The binder covers a patch of helices, strands and loops where aromatic and other nonpolar side chains lie among charged ones. This surface belongs to a nuclear transport factor 2 family protein from Actinomycetota, and the binder is an 82-residue miniprotein. Every structure here, and every gain, loss or tie, is a computational estimate rather than a measurement.

Target sequence: MATSQVATPIDDATAHRLSARFNDVFETLDAGDDLFAPDVFFDLNMPVWRFQLQGPEAWEAQLKKLAEGPVKIRILRTTPTSSGFVTEHEERGEVDGRTLSARRLWLCEVHDGRITDVVGYCSGEWDEELRARHAAEAPMIRPDPPDPEVQRSNDGGRP

Starting binder: MENEVRLYIRARKQFEGLLRNELRKILKMYFDDQSKEARQRVIEEFLDAVKDNESFIAEVILYRDEDGDLRVSTRILAAISS

Computed backbone of the complex, before any changes:
């Protein structure tokens, strides 16, 4: 039996704004105020493990526990839905001198302007050796553009 | 619970790097009281246990022994040799 309210439509601008804030948390490790409902639920699917979290403090604590150093998030796509948004991102960071990247898909439900439910799917973290092997061995019908470097635009150089 | 994490891993040798990274995260989640060196050692023990297989299904148990030290038990359930 569901106890939920009827899903509340959000406009595209709100979906993109919430998606940007959601993605920023991976870099800041700070869930902030008012982004998440106090009872937000996370259902997280990883290549060899699945785990669940309740509440924004648990999310922040988990991200801090797993942090290996600074990361950069590139939003690949955000698609508004009738009840929230789907966002796809790539995370890049360094662990022990090696660049790791992961692609993730996030299904987020929004109620009263706050995220109430998050389902996450992660490709796993690819190191440079796996990326090089893939580049050499896998035919790509639509190759990705070259990936020159991870850099935040707040340094003022990028339009 | 008994301070153990039990995994059933189906993988090919080419996913060794992915497995290393996922196990590192699991060990940080559940065995953060152990040193980084201890967590790394059990990852390497697992990878060594499966190294001669092109593909495998393994039961992997991460646990604390009677002295509180982190250990790994790897049992290969099925495999195709390299």

Each variant edits the working design, the best binder so far, and is compared with it.

What happens if Gly17, in the binder's first helix and only grazing the target's Asp127, becomes Val? The edit is predicted to be harmless. Valine packs against Asp127 without apparent benefit, so the starting binder remains the working design.

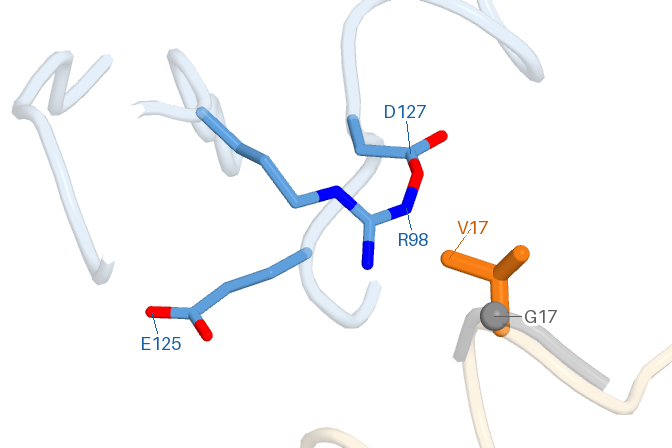
Binder Gly17 to Val near target Arg98, Glu125 and Asp127, with old side chains gray, new ones orange and target residues blue. The close-ups each come from a single predicted structure, whose polar contacts are dashed; the discussion ignores those that don't recur across predictions.

How about Leu7 to Lys with Asn21 to Gln? Leu7, on the first strand, rests on the target's Trp49, while helical Asn21 touches target Leu100 and hydrogen-bonds to the backbone of Glu125. Predicted affinity is far lower, and the variant is dropped. No reliable bound structure emerges. Putting a charge in place of a nonpolar contact may be costly, but either edit could be responsible.

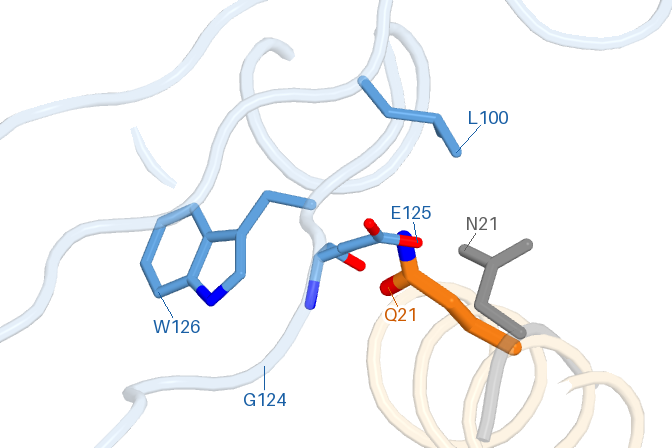
Binder Asn21 to Gln, overlaid on the earlier pose, near target Leu100 and Glu125.

Does Leu18 to Phe matter, where the binder's helix meets the target's Gly124 and Leu130? Predicted affinity hardly moves, and leucine stays. The ring trades Leu130 for target Pro47, and binder Asn21 loses its backbone hydrogen bond, so gains and losses may cancel.

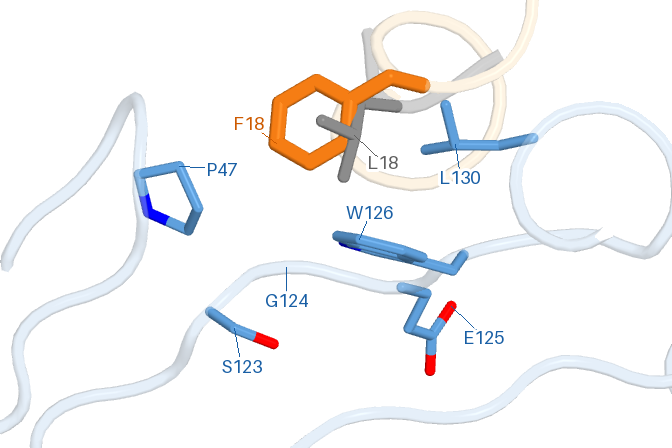
Binder Leu18 to Phe near target Pro47, Gly124 and Leu130.

What of Gly17 to Phe, Leu19 to Arg and Glu22 to Asp together? Along this helix, Gly17 grazes target Asp127, Leu19 brushes Val48, and Glu22 lies against Pro47 and Val48. The combination is predicted to be harmless but is not adopted. Phe17 reaches target Glu129, Arg19 stays peripheral, and Asp22 keeps the old partners, suggesting room for variety here.

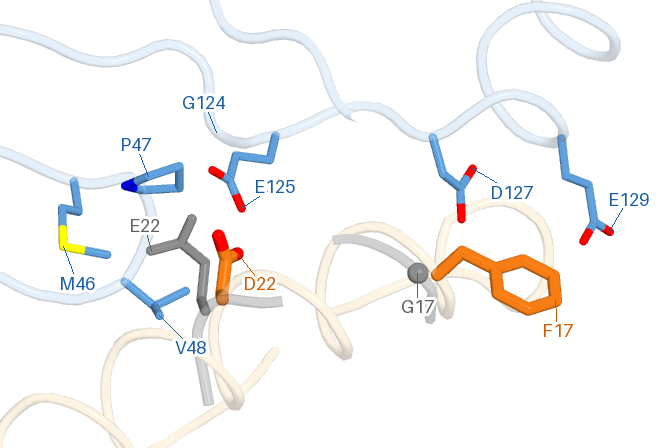
Binder Glu22 to Asp and Gly17 to Phe near target Pro47, Val48 and Glu129.

And if Glu22 to Asp joins Ile26 to Val and Met29 to Leu? Further along the helix from Glu22, Ile26 touches target Trp49, and Met29 meets Phe51, Gln62 and Lys65. The variant is expected to bind about equally well, leaving the working design unchanged. Asp22 hydrogen-bonds to the target's Val48 backbone, while Val26 and Leu29 retain the earlier packing, as similar nonpolar side chains often do.

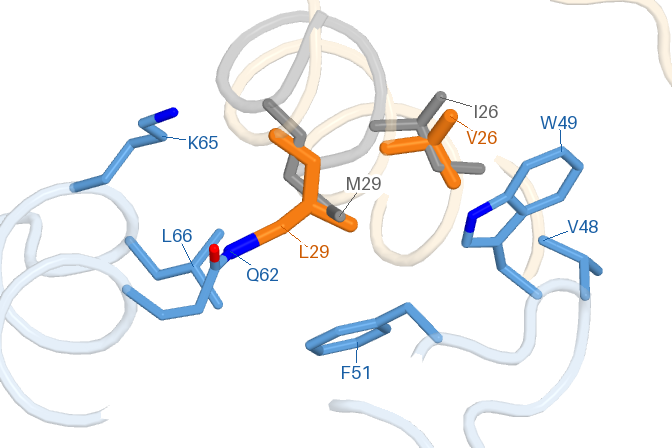
Binder Met29 to Leu and Ile26 to Val near target Trp49, Phe51 and Gln62.

What does Ala38 to Ser do, at a site in the binder's second helix with no lasting target contact? It is predicted to be neutral and is left aside. Serine makes no steady contact either, which probably explains the tie.

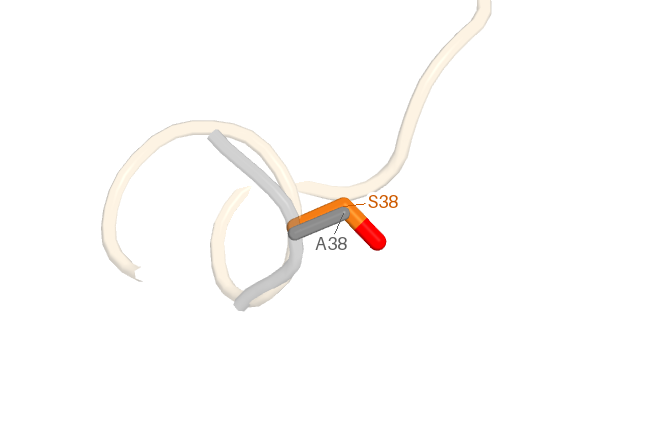
Binder Ala38 to Ser, with no target residue close enough to draw.

Can Leu18, beside the target's Gly124 and Leu130, become Tyr? Predicted affinity is about the same, so leucine remains. Tyrosine adds target Pro47 and Trp126 and a hydrogen bond to the Ser123 backbone. The contacts do not explain why this brings no gain.

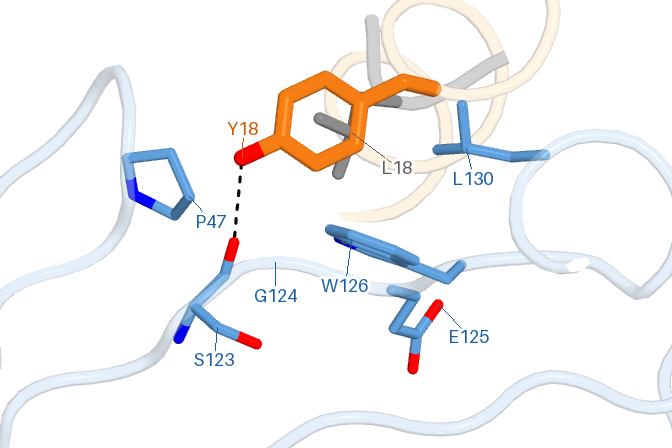
Binder Leu18 to Tyr near target Pro47, Ser123 and Trp126.

What follows from Leu18 to Ile, Arg24 to Trp and Ile26 to Lys? In the helix, Leu18 touches target Gly124 and Leu130, Arg24 forms salt bridges with Glu68 and Glu125, and Ile26 rests on Trp49. This variant is expected to be a much weaker binder and is discarded. Its placement on the target is uncertain. Lost charge pairing or a lysine beside Trp49 could explain this, though no edit is isolated.

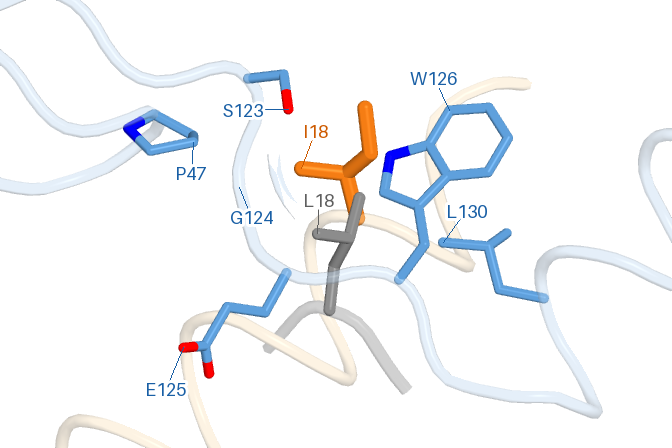
Binder Leu18 to Ile near target Gly124 and Leu130.

What does Glu22 to Asp do alone, against the target's Pro47 and Val48? It is predicted to be harmless, and glutamate stays. The shorter acid keeps both contacts and hydrogen-bonds to the Val48 backbone, a bond that may only replace one to water.

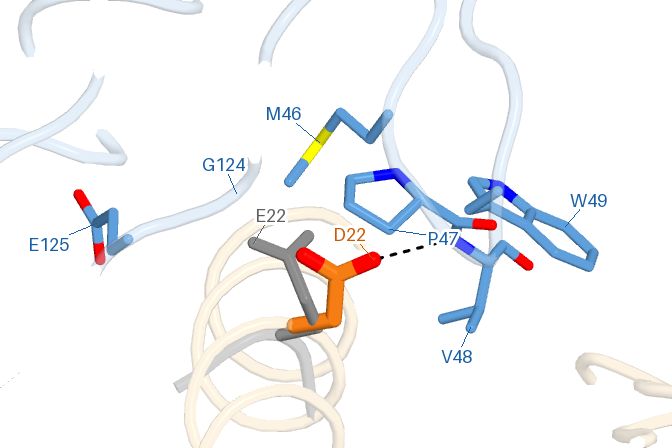
Binder Glu22 to Asp near target Pro47 and Val48.

How do Leu7 to Ile, Gln14 to Glu and Asn21 to Ser fare? Leu7 touches target Trp49, Gln14 lies in a loop against Arg133, and Asn21 meets Leu100 and Glu125. The variant is predicted to bind more tightly and becomes the working design. Ile7 stays on Trp49, Glu14 forms a salt bridge with Arg133, and Ser21 hydrogen-bonds to Glu125. The new charge pair might help, but credit cannot be divided among the edits.

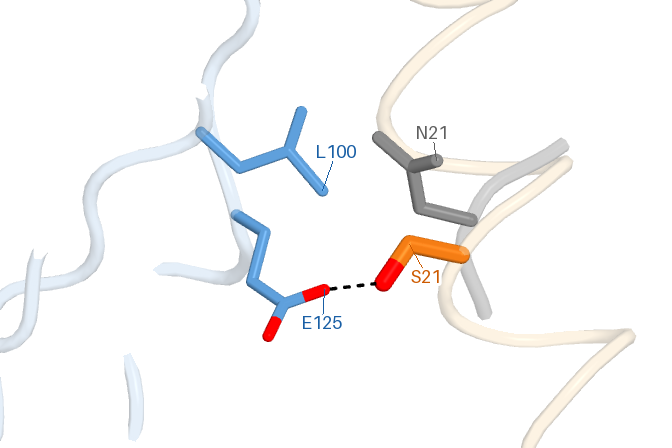
Binder Asn21 to Ser near target Leu100 and Glu125.

Does Leu19 to Met matter, when this helix residue only brushes the target's Val48? The edit is predicted to be harmful, so leucine is kept. Methionine has no steady target contact. So small a contact change hardly explains the loss, especially as arginine was tolerated here alongside other edits.

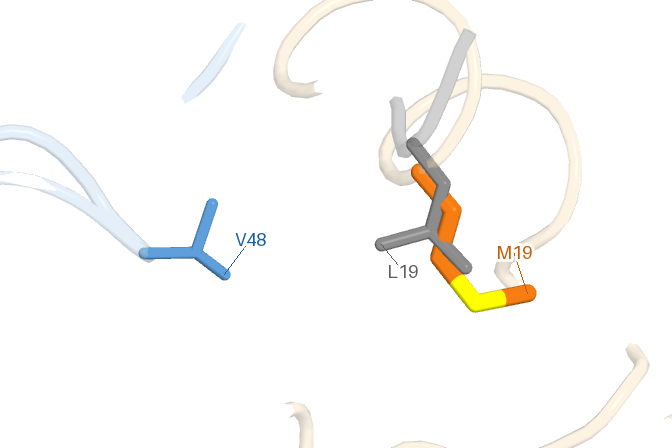
Binder Leu19 to Met near target Val48.

What if the loop's Glu14, paired with the target's Arg133, becomes Gly? Predicted affinity is higher, and glycine is carried forward. It only skims target Leu130 and Arg133, but binder Arg12 gains a salt bridge with target Glu137, and binder Ile7 reaches Val48. Glycine's backbone freedom may let the loop settle differently, outweighing the lost charge pair.

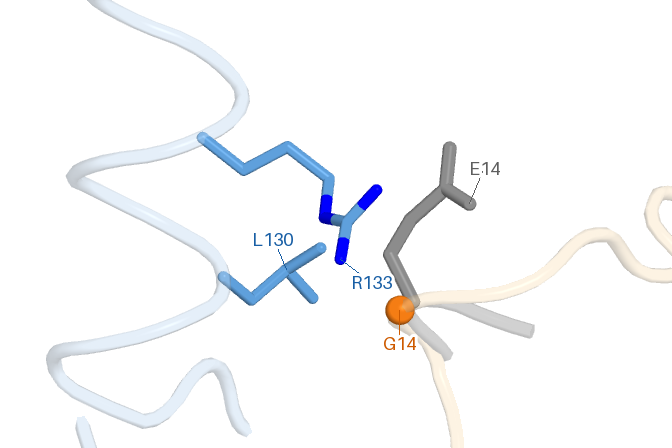
Binder Glu14 to Gly near target Leu130 and Arg133.

What comes of Glu22 to Asp, Ile26 to Leu and Asp32 to Ser? Glu22 touches target Pro47 and Val48, Ile26 touches Trp49, and Asp32, in a loop, pairs with Lys65. The variant is predicted to bind far more weakly and is dropped. Asp22 and Leu26 keep the packing partners, but Ser32 loses the salt bridge, and binder Lys25 nears the like-charged target Arg104. Since Asp22 was tolerated earlier, the other edits are likelier causes.

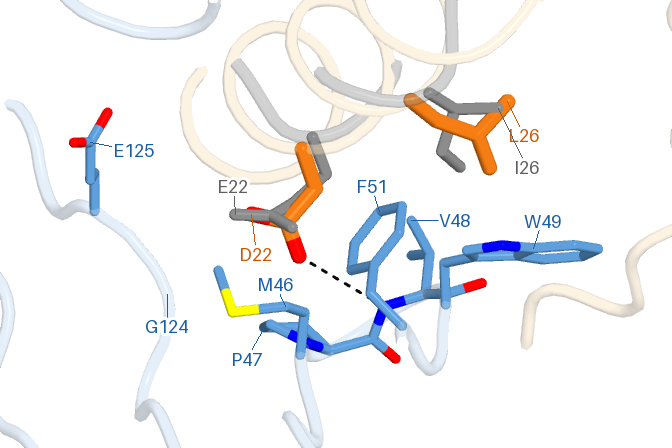
Binder Glu22 to Asp and Ile26 to Leu near target Pro47, Val48 and Trp49.

How about Phe15 to Leu with Leu18 to Arg? Phe15, in the loop, rests on target Leu130, and Leu18 now lies against Gly124. The pair is predicted to be very harmful, and neither edit is kept. Leu15 still touches Leu130, while Arg18 swaps packing for a hydrogen bond to the Ser123 backbone, and binder Arg12 loses its salt bridge. Reduced nonpolar coverage is a plausible reason.

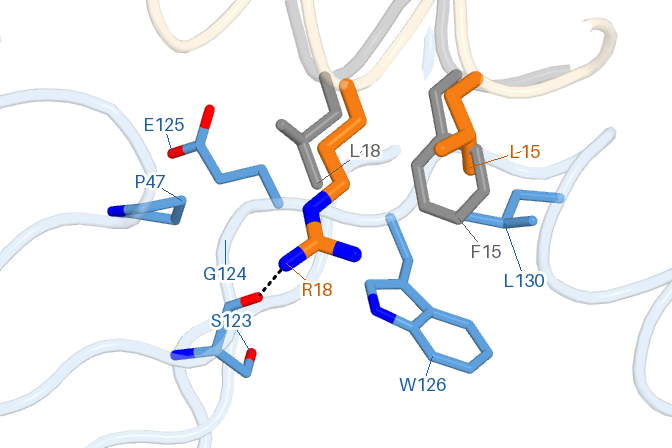
Binder Leu18 to Arg and Phe15 to Leu near target Ser123, Gly124 and Leu130.

What happens when Ser21, hydrogen-bonded from the helix to the target's Glu125, becomes Met? The variant is expected to be a stronger binder and takes over as the working design. Methionine packs against target Glu68 and Leu100, and binder Lys28 regains a salt bridge with Glu68. The long nonpolar chain probably fills space that serine left open.

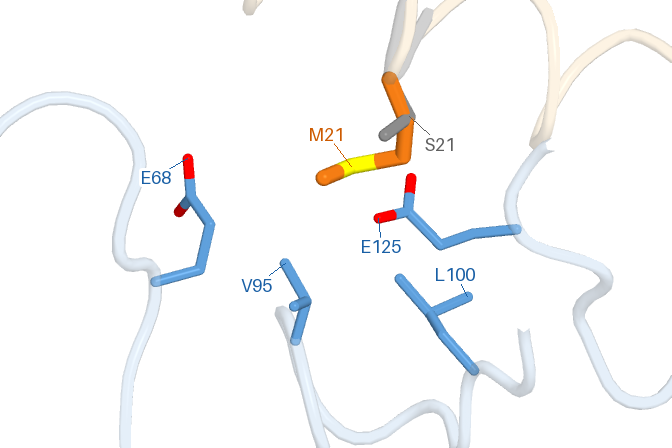
Binder Ser21 to Met near target Glu68, Val95, Leu100 and Glu125.

What about Gly17 to Val with Met29 to Asn? Gly17 grazes target Asp127, while Met29 covers Phe51, Gln62, Lys65 and Leu66. Predicted affinity is higher, and both edits are kept. Val17 packs against target Arg98, Leu100 and Asp127, while Asn29 stays on Phe51 and hydrogen-bonds to Gln62. Valine was neutral earlier but reaches more of the target here, so either edit may contribute.

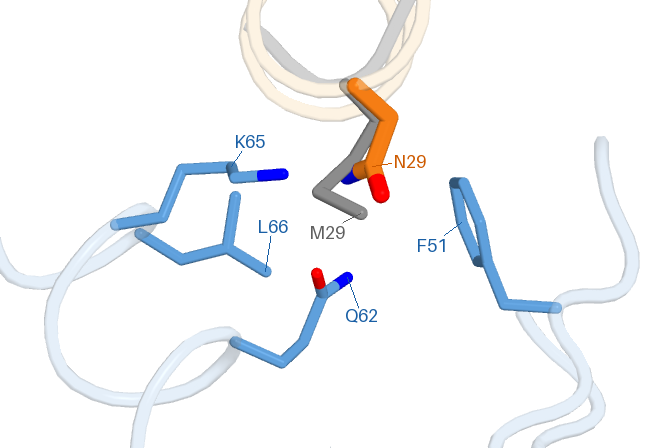
Binder Met29 to Asn near target Phe51 and Gln62.

This variant is the best overall and is predicted to bind far more tightly than the starting binder, with a confidently modelled interface.

Final binder: MENEVRIYIRARKGFEVLLRMELRKILKNYFDDQSKEARQRVIEEFLDAVKDNESFIAEVILYRDEDGDLRVSTRILAAISS

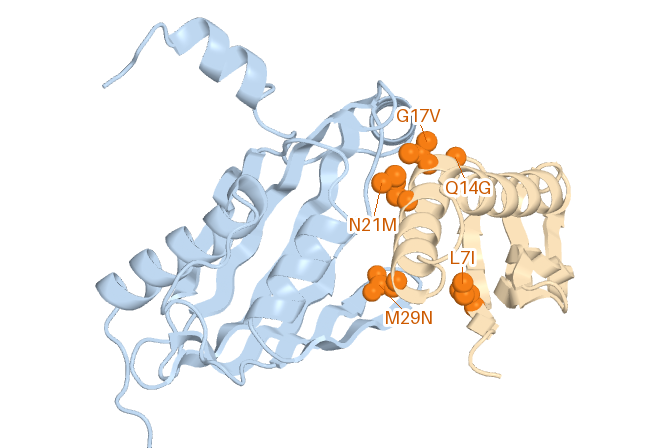
The final complex, with the target pale blue, the binder pale orange and side chains that differ from the start as orange spheres.

Against this target, the predictions favor nonpolar and aromatic cover for Trp49, supplied by the binder's Val5, Ile7, Ile26 and Tyr30. They also favor a long nonpolar side chain at binder position 21, by target Leu100, and flexible glycine at 14. The best design keeps binder Phe15 and Leu18 against the target's stretch from Gly124 to Leu130, and places Val17 by Leu100 and a hydrogen-bonding Asn29 by Gln62. Its Arg12, Arg24, Lys25 and Lys28 supply positive partners for the target's acids Glu137, Asp96, Glu125 and Glu68.

The predictions discourage methionine at binder position 19. Less certainly, because these edits came in groups, they discourage positive charges at 7, 18 and 26, and losing Phe15 or Arg24. They do not reward extra contacts as such, since an aromatic ring at 18 or an added hydrogen bond at 22 leaves predicted affinity about where it was.